The binder covers a stretch of strand, loop and helix near the N-terminus of a STAS domain-containing protein from Vibrio, a surface that mixes hydrophobic and charged side chains. All structures and outcomes here are computed predictions, and none comes from a measurement.

The target sequence is: MNIKIEFAYLVDHVGVEEAETLLTWMESTPGSSVNLKHCKHVHSAVLQALMYEKPRVTVLPNDPELKQWLSAANIIGKGESSHV

The starting binder, a nanobody, is: EVQLLESGGGLVQAGDSLRLSCAASGRTDSIKLMGWFRQAPGKEREFVAAIIFVDDGTYYADSVKGRFTISRDNAKNTVYLQMNSLKPEDTAIYYCAASSSSVIANLNPAPFYNYWGQGTQVTVSS

Folding the sequences together gives this model.
Amino acid sequence: MNIKIEFAYLVDHVGVEEAETLLTWMESTPGSSVNLKHCKHVHSAVLQALMYEKPRVTVLPNDPELKQWLSAANIIGKGESSHV
Amino acid sequence: EVQLLESGGGLVQAGDSLRLSCAASGRTDSIKLMGWFRQAPGKEREFVAAIIFVDDGTYYADSVKGRFTISRDNAKNTVYLQMNSLKPEDTAIYYCAASSSSVIANLNPAPFYNYWGQGTQVTVSS
């Protein structure tokens, strides 16, 4: 029997008001993952929630600056960084 | 604030088609997804369909897959529910719902949606 992994889309600009909702969801959803394809920015409180819970990232952000930021925070793999 | 207004409900015969519309007004640039719920007499409100605005991804309850289609008009902040091959068990009040959350985790629970319309009656007779 395959276990389905629940995931959430983080879209656009994810502000401070979303940090508690996201953290609560990740805590209640073991094995949860996040899709960052359309995420452009996360507030520092949201970043802290991602750093704490370390959810699996199923789709990397399209935005290259966010990708670099998340890589530096060890939320996604270092090999995703772009060159100068 | 966001206001939602449903239209297009009515009385039809089994096998007929019907198209519901939901027009959003107010601060509509904050909306991240819209969906449809329905409530039949004596039953709990249930999820029907949703569309996520960022990628137009669509999601359906198993009971309506293949018969219902959710879509939207990019220019008008309007979402449609095309209901084909209607059955008597589709009889319900259909509610438009919307969410402005940038975190889209669950589509089925009604509390996830911030805004609700007043509902439109769909009645399917045999």

Numbering runs sequentially along each chain rather than following an antibody scheme. Every edit is in the binder, usually in its recognition loops, CDR1, CDR2 and CDR3. Each variant is made from the working design, the best so far, and compared with it.

What happens if we change serine 102 to arginine and valine 103 to tyrosine, both in CDR3?

Prediction: The variant scores far below the working design. Originally, Ser102 hydrogen-bonds to the backbone of the target's Val11 and His13, while Val103 rests against target Leu10 and Glu18. Neither replacement can be placed reliably. Two bulky side chains may crowd this site, but we cannot tell which is responsible.

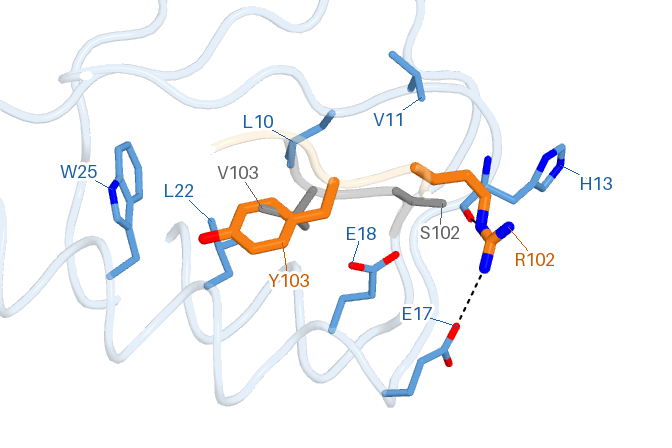
Serine 102 to arginine and valine 103 to tyrosine near target Leu10, Val11 and Glu18, with old side chains gray, new ones orange and target residues blue. Throughout, dashed lines are the polar contacts of just the one model drawn; the discussion ignores those that don't recur across predictions.

How about isoleucine 52 to leucine in CDR2, with valine 103 to alanine?

Prediction: This pair scores below the working design. Leu52 meets target Tyr9 just as isoleucine does. The shorter Ala103 still touches target Glu18 but no longer reaches Leu10, so lost hydrophobic contact is the likelier cause.

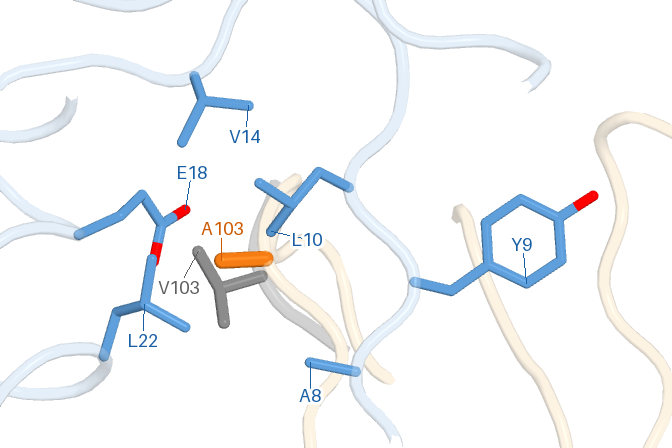
Valine 103 to alanine, beside target Leu10 and Glu18.

What do lysine 32 to tyrosine in CDR1 and glycine 57 to proline in CDR2 do?

Prediction: Together they score above the working design, and both are kept. Tyr32 retains lysine's contacts with target Val11 and Asp12, reaches His38 and hydrogen-bonds to Asp12. Pro57 grazes target Tyr9, where glycine has no lasting contact. Binder Val54 and Asp55 also gain target Lys37, Asp55 through a salt bridge, although Ser102 loses hydrogen bonds to the target backbone. The ring's broader surface plausibly helps, but neither edit is isolated.

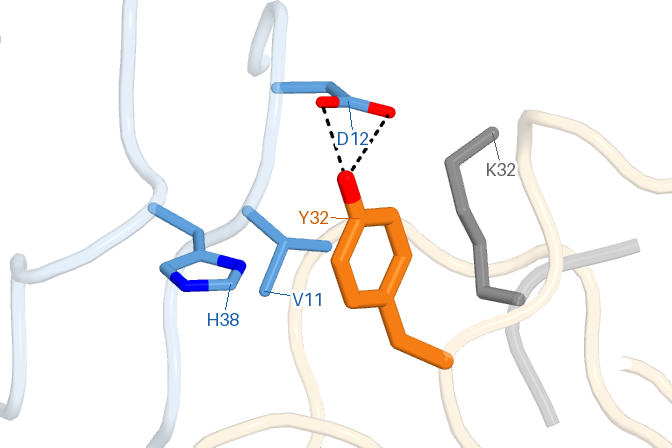
Lysine 32 to tyrosine, with target Val11, Asp12 and His38.

Suppose we return proline 57 to glycine and change leucine 107 to valine in CDR3?

Prediction: The score is about level, so the working design stands. Val107 touches target Ile5 as leucine does, and Gly57 gives up only a glancing contact. Binder Asp55 trades its salt bridge with target Lys37 for a hydrogen bond to Tyr9. Proline therefore seems dispensable, at least in this combination.

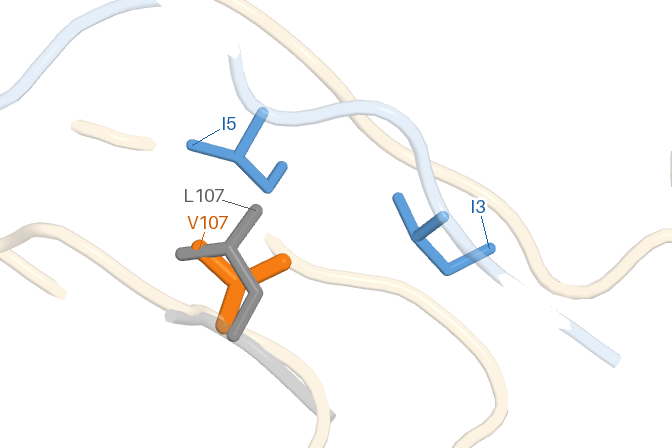
Leucine 107 to valine, near target Ile3 and Ile5.

Where does alanine 105 to glycine, paired with leucine 107 to phenylalanine, take CDR3?

Prediction: It lands below the working design. Alanine's methyl group sits against target Ala8 and Trp25, whereas glycine loses Trp25 and only brushes Ile5, Phe7 and Ala8. Position 107 moves from target Ile5 to Ile3, and binder Asn106 gains a backbone hydrogen bond with target Phe7. The loop appears to rearrange, perhaps because glycine makes it more flexible.

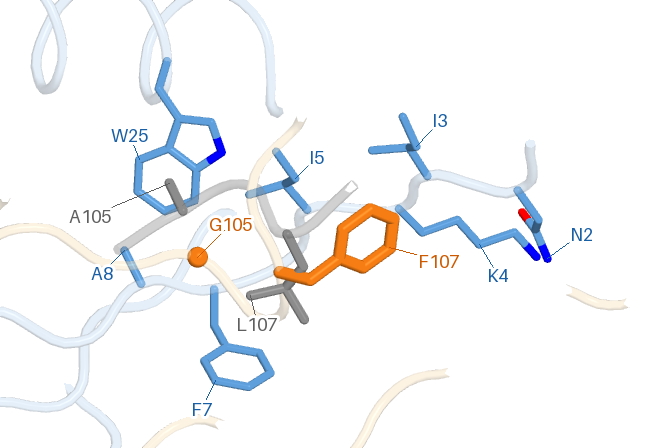
Alanine 105 to glycine and leucine 107 to phenylalanine, with target Ile3, Ile5, Ala8 and Trp25.

What follows from tyrosine 32 to phenylalanine and serine 102 to aspartate?

Prediction: The score falls far below that of the working design. Phe32 keeps target Val11 and His38 but, lacking the hydroxyl, loses Asp12. Asp102 preserves serine's backbone hydrogen bonds while bringing a negative charge close to target Asp12, Glu17 and Glu18. Repulsion is a likely explanation, though the missing hydroxyl may contribute.

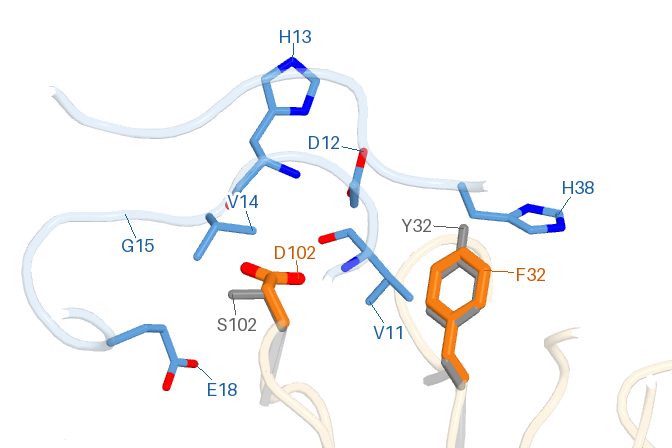
Serine 102 to aspartate and tyrosine 32 to phenylalanine, with target Val11, Asp12, Glu18 and His38.

And leucine 107 to phenylalanine on its own?

Prediction: This variant scores above the working design and replaces it. Phe107 stays against target Ile5, while binder Tyr59 shifts from target Ile5 to Phe7. The larger ring may fill this hydrophobic patch more fully. The earlier setback thus points to Gly105, alone or in combination with the ring.

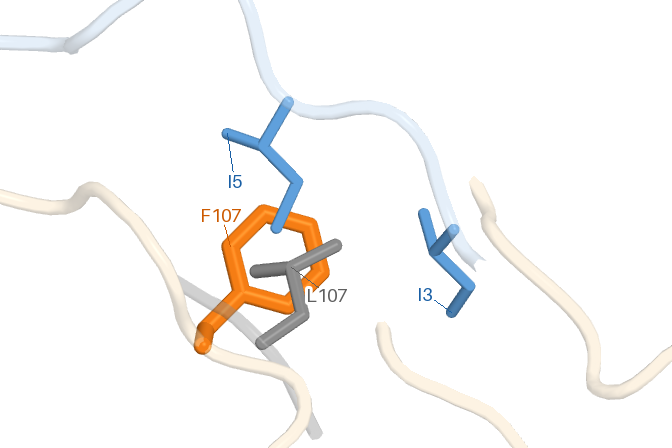
Leucine 107 to phenylalanine, beside target Ile3 and Ile5.

What should we expect from phenylalanine 53 to leucine in CDR2, with valine 103 to isoleucine?

Prediction: The result is a score below the working design. Ile103 adds target Val14 and Leu22 to valine's Leu10 and Glu18. Leu53 loses phenylalanine's faint contact with target His38. Elsewhere, binder Val54 leaves target Lys37 and binder Tyr59 leaves target Phe7, while binder Asp55 gains His38. Phe53 may help shape CDR2, but the contacts do not settle the cause.

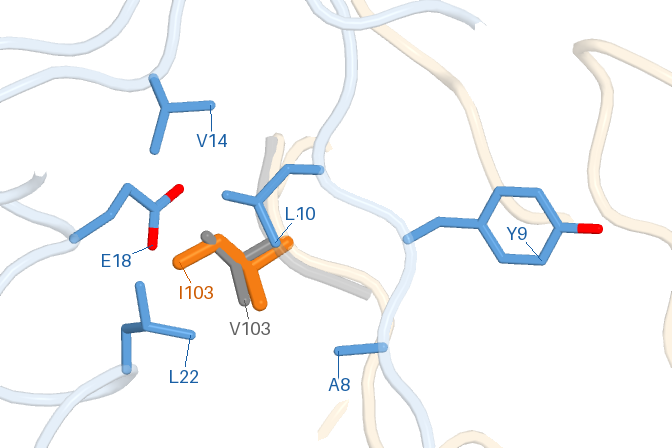
Valine 103 to isoleucine, among target Leu10, Val14, Glu18 and Leu22.

How does the binder fare with tyrosine 32 to lysine and valine 103 to threonine?

Prediction: It scores far below the working design. Lys32 only skims target Asp12, giving up the ring's contacts with Val11 and His38. Thr103 keeps target Leu10, reaches Leu22 and hydrogen-bonds to Glu18, while binder Ser102 loses a hydrogen bond to that glutamate. Removing the ring and putting a hydroxyl among leucines could both be costly.

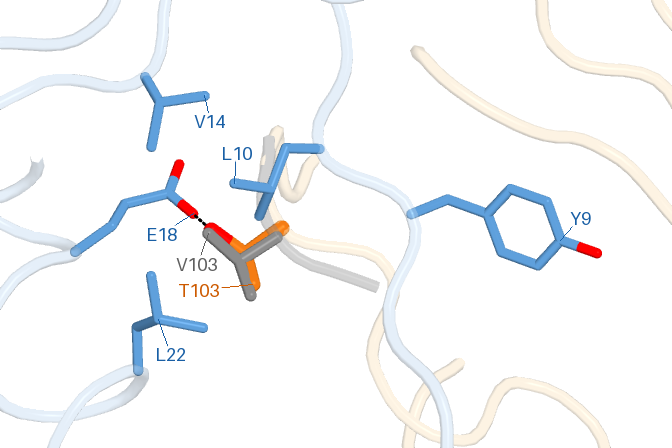
Valine 103 to threonine, with target Leu10, Glu18 and Leu22.

What if valine 103 to isoleucine is joined by proline 109 to glutamate, farther along CDR3?

Prediction: This combination scores above the working design, and both edits carry forward. Ile103 again extends to target Val14 and Leu22, an extra carbon suiting these nonpolar neighbours. Glu109 brushes target Asn2, where proline has no stable contact. Binder Phe107 gains target Phe7 and binder Asn108 gains target Ile5, though CDR2 loses contacts with target Lys37. The credit cannot be divided, but Leu53 now looks the likelier problem in the earlier isoleucine variant.

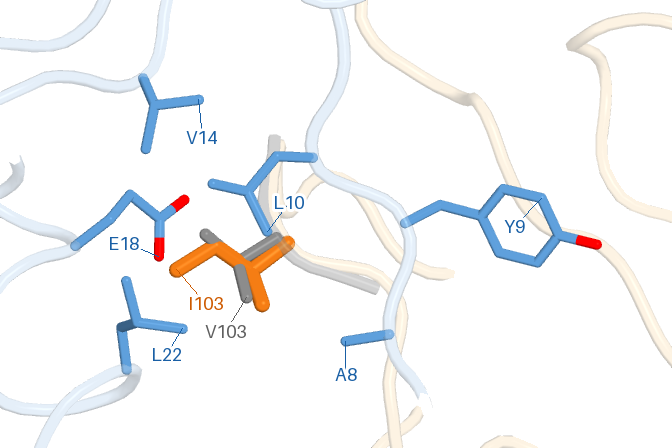
Valine 103 to isoleucine, with target Leu10, Val14 and Leu22.

What comes of tyrosine 59 to methionine in CDR2 and isoleucine 104 to methionine in CDR3?

Prediction: The variant drops far below the working design. Tyr59 touches target Phe7 and hydrogen-bonds to Tyr9; methionine does neither, lying against Ile3 and Ile5 instead. Met104 retains isoleucine's backbone hydrogen bond with target Tyr9 and its contacts with Tyr9 and Val11. The visible loss is at position 59, although a flexible methionine might also fit position 104 less snugly.

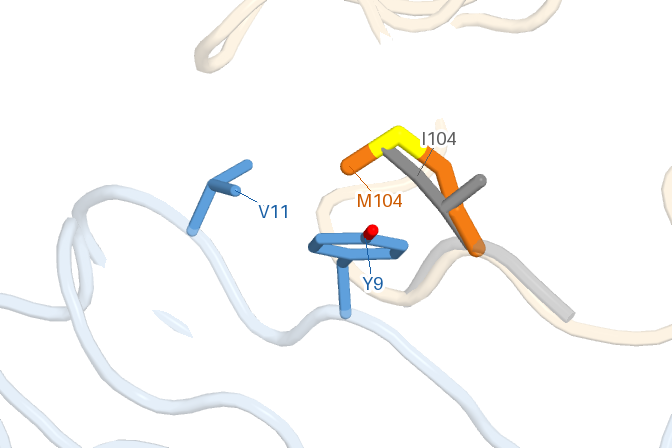
Isoleucine 104 to methionine, against target Tyr9 and Val11.

What does isoleucine 52 to leucine do alone?

Prediction: It scores about the same and is not adopted. Both isomers offer target Tyr9 a similar hydrophobic surface. This supports the inference that Ala103 causes the loss in their earlier pairing.

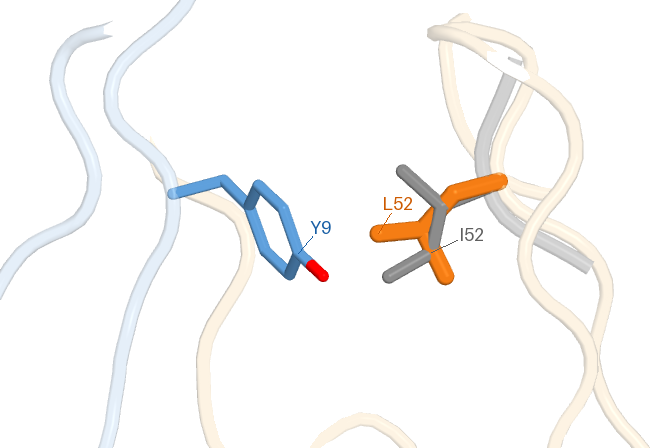
Isoleucine 52 to leucine, next to target Tyr9.

Now consider serine 101 to arginine and serine 102 to lysine in CDR3: what changes?

Prediction: The score hardly moves, and both serines stay. Arg101 replaces a hydrogen bond to target Glu18 with a salt bridge and also hydrogen-bonds to Thr21. Lys102 keeps serine's backbone bonds and forms a salt bridge with target Asp12, but loses the side-chain bond to Glu18. The charges are complementary, yet shedding water and immobilising long side chains may cancel the benefit.

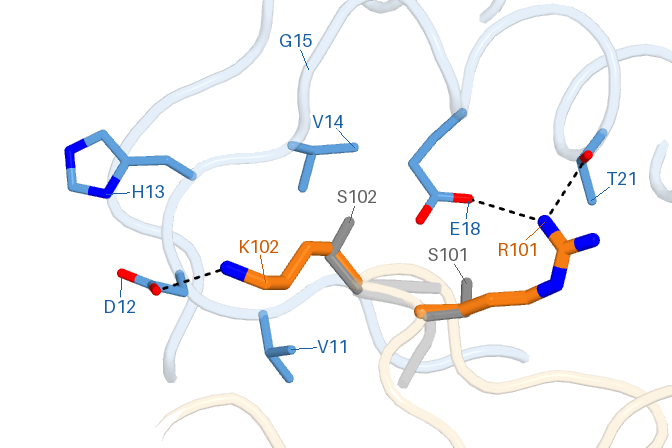
Serine 102 to lysine and serine 101 to arginine, with target Asp12, Glu18 and Thr21.

How do alanine 105 to arginine and asparagine 108 to aspartate, both in CDR3, compare?

Prediction: They roughly tie with the working design, which is retained. Arg105 lies against target Trp25 as alanine does, so there seems to be room for a long side chain. Asp108 still touches target Ile5 but loses asparagine's hydrogen bond to the Ile3 backbone. Binder Asp55 regains contact with target Lys37.

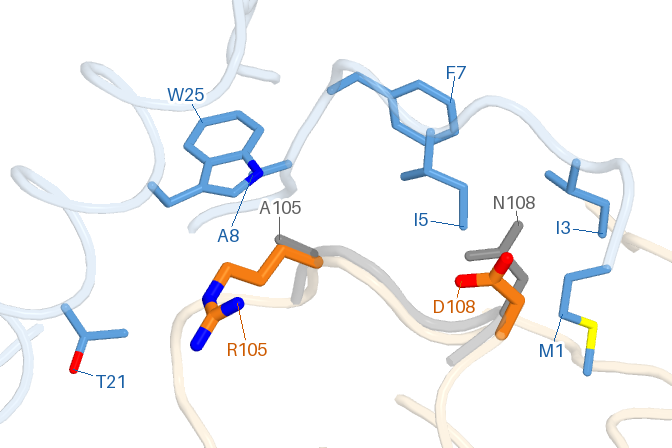
Asparagine 108 to aspartate and alanine 105 to arginine, with target Ile3, Ile5 and Trp25.

What is the effect of isoleucine 104 to proline and phenylalanine 107 to proline?

Prediction: These edits score far below the working design. Pro104 keeps isoleucine's contacts with target Tyr9 and Val11, including a backbone hydrogen bond to Tyr9. Pro107 holds target Ile5 but loses Phe7, and binder Tyr59 loses its hydrogen bond to target Tyr9. Proline restricts backbone angles and has no amide hydrogen to donate, so it may strain a loop that pairs with a target strand.

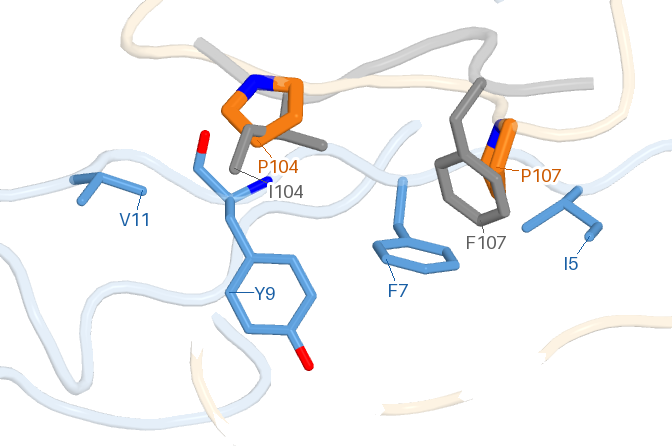
Isoleucine 104 to proline and phenylalanine 107 to proline, along target Ile5, Phe7, Tyr9 and Val11.

What about serine 102 to glutamine with glutamate 109 to glutamine?

Prediction: The score is essentially unchanged, and neither edit is kept. Gln102 preserves the backbone bonds to target Val11 and Glu18 but lacks serine's side-chain bond to Glu18. Gln109 loses the light touch on target Asn2. Neither lost interaction appears to matter much.

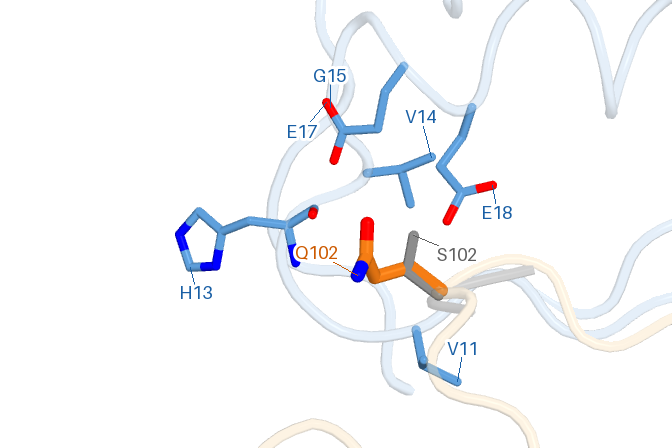
Serine 102 to glutamine, near target Val11, Val14 and Glu18.

And if we change only serine 102 to alanine?

Prediction: Alanine scores on a par with serine, which remains. The hydroxyl's bond to target Glu18 disappears and side-chain contact shifts from Val11 to Glu18, but the backbone bonds to both persist. This position seems to work mainly through its backbone.

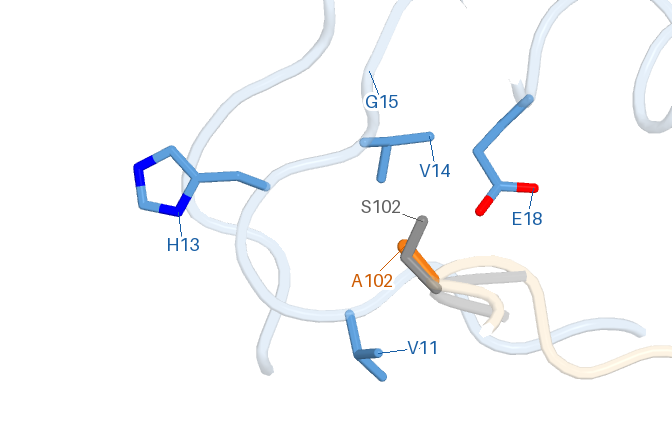
Serine 102 to alanine, with target Val11, Val14 and Glu18.

What do we get from leucine 33 to valine in CDR1 and phenylalanine 112 to leucine in CDR3?

Prediction: The pair scores above the working design and is carried forward. Neither position makes lasting contact with the target, before or after, yet binder Val54 and Asp55 both regain target Lys37. Smaller side chains may let the loops settle differently, but direct contacts do not explain the gain.

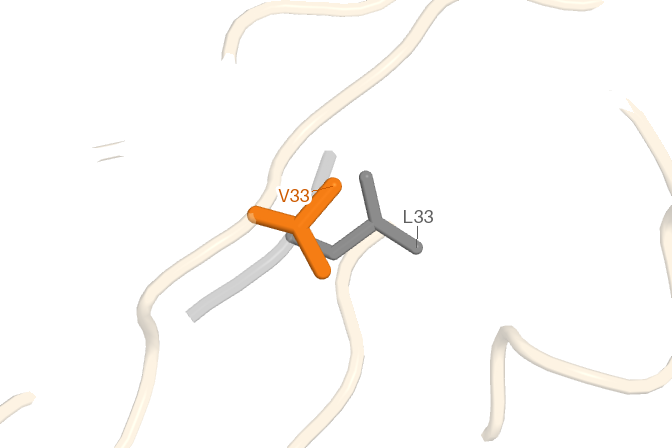
Leucine 33 to valine, with no target residue near enough to be drawn.

That variant is the best overall, scoring far above the starting binder with a confidently modelled interface. It carries Tyr32, Val33, Pro57, Ile103, Phe107, Glu109 and Leu112.

Its sequence is: EVQLLESGGGLVQAGDSLRLSCAASGRTDSIYVMGWFRQAPGKEREFVAAIIFVDDPTYYADSVKGRFTISRDNAKNTVYLQMNSLKPEDTAIYYCAASSSSIIANFNEAPLYNYWGQGTQVTVSS

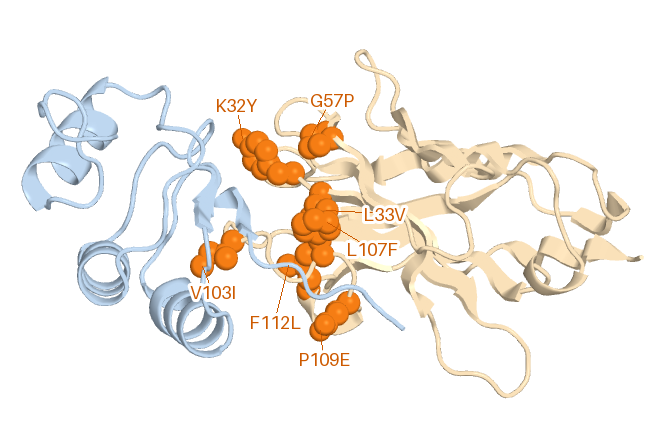
The final complex, with the target pale blue, the binder pale orange and side chains that differ from the start as orange spheres.

What, then, does this target want? The predictions favor a CDR3 whose backbone pairs with target Tyr9 and Val11 through binder positions 104 and 102, flanked by hydrophobic side chains. These are isoleucine at 103 against target Leu10, Val14 and Leu22, isoleucine at 104, alanine or arginine at 105 against target Trp25, and phenylalanine at 107 over target Ile5 and Phe7. Around that core, they favor Tyr32 beside target Val11 and Asp12, Tyr59 beside target Phe7 and Tyr9, isoleucine or leucine at 52, and Val54 and Asp55 near target Lys37.

Position 102 accepts serine, alanine, glutamine or lysine, and added salt bridges in that area bring no predicted gain. The predictions discourage a negative charge at 102; alanine, threonine or tyrosine at 103; glycine at 105; prolines at 104 and 107; and replacing Tyr32, Phe53 or Tyr59. Each of these warnings comes from paired edits, so none is pinned to a single residue with certainty.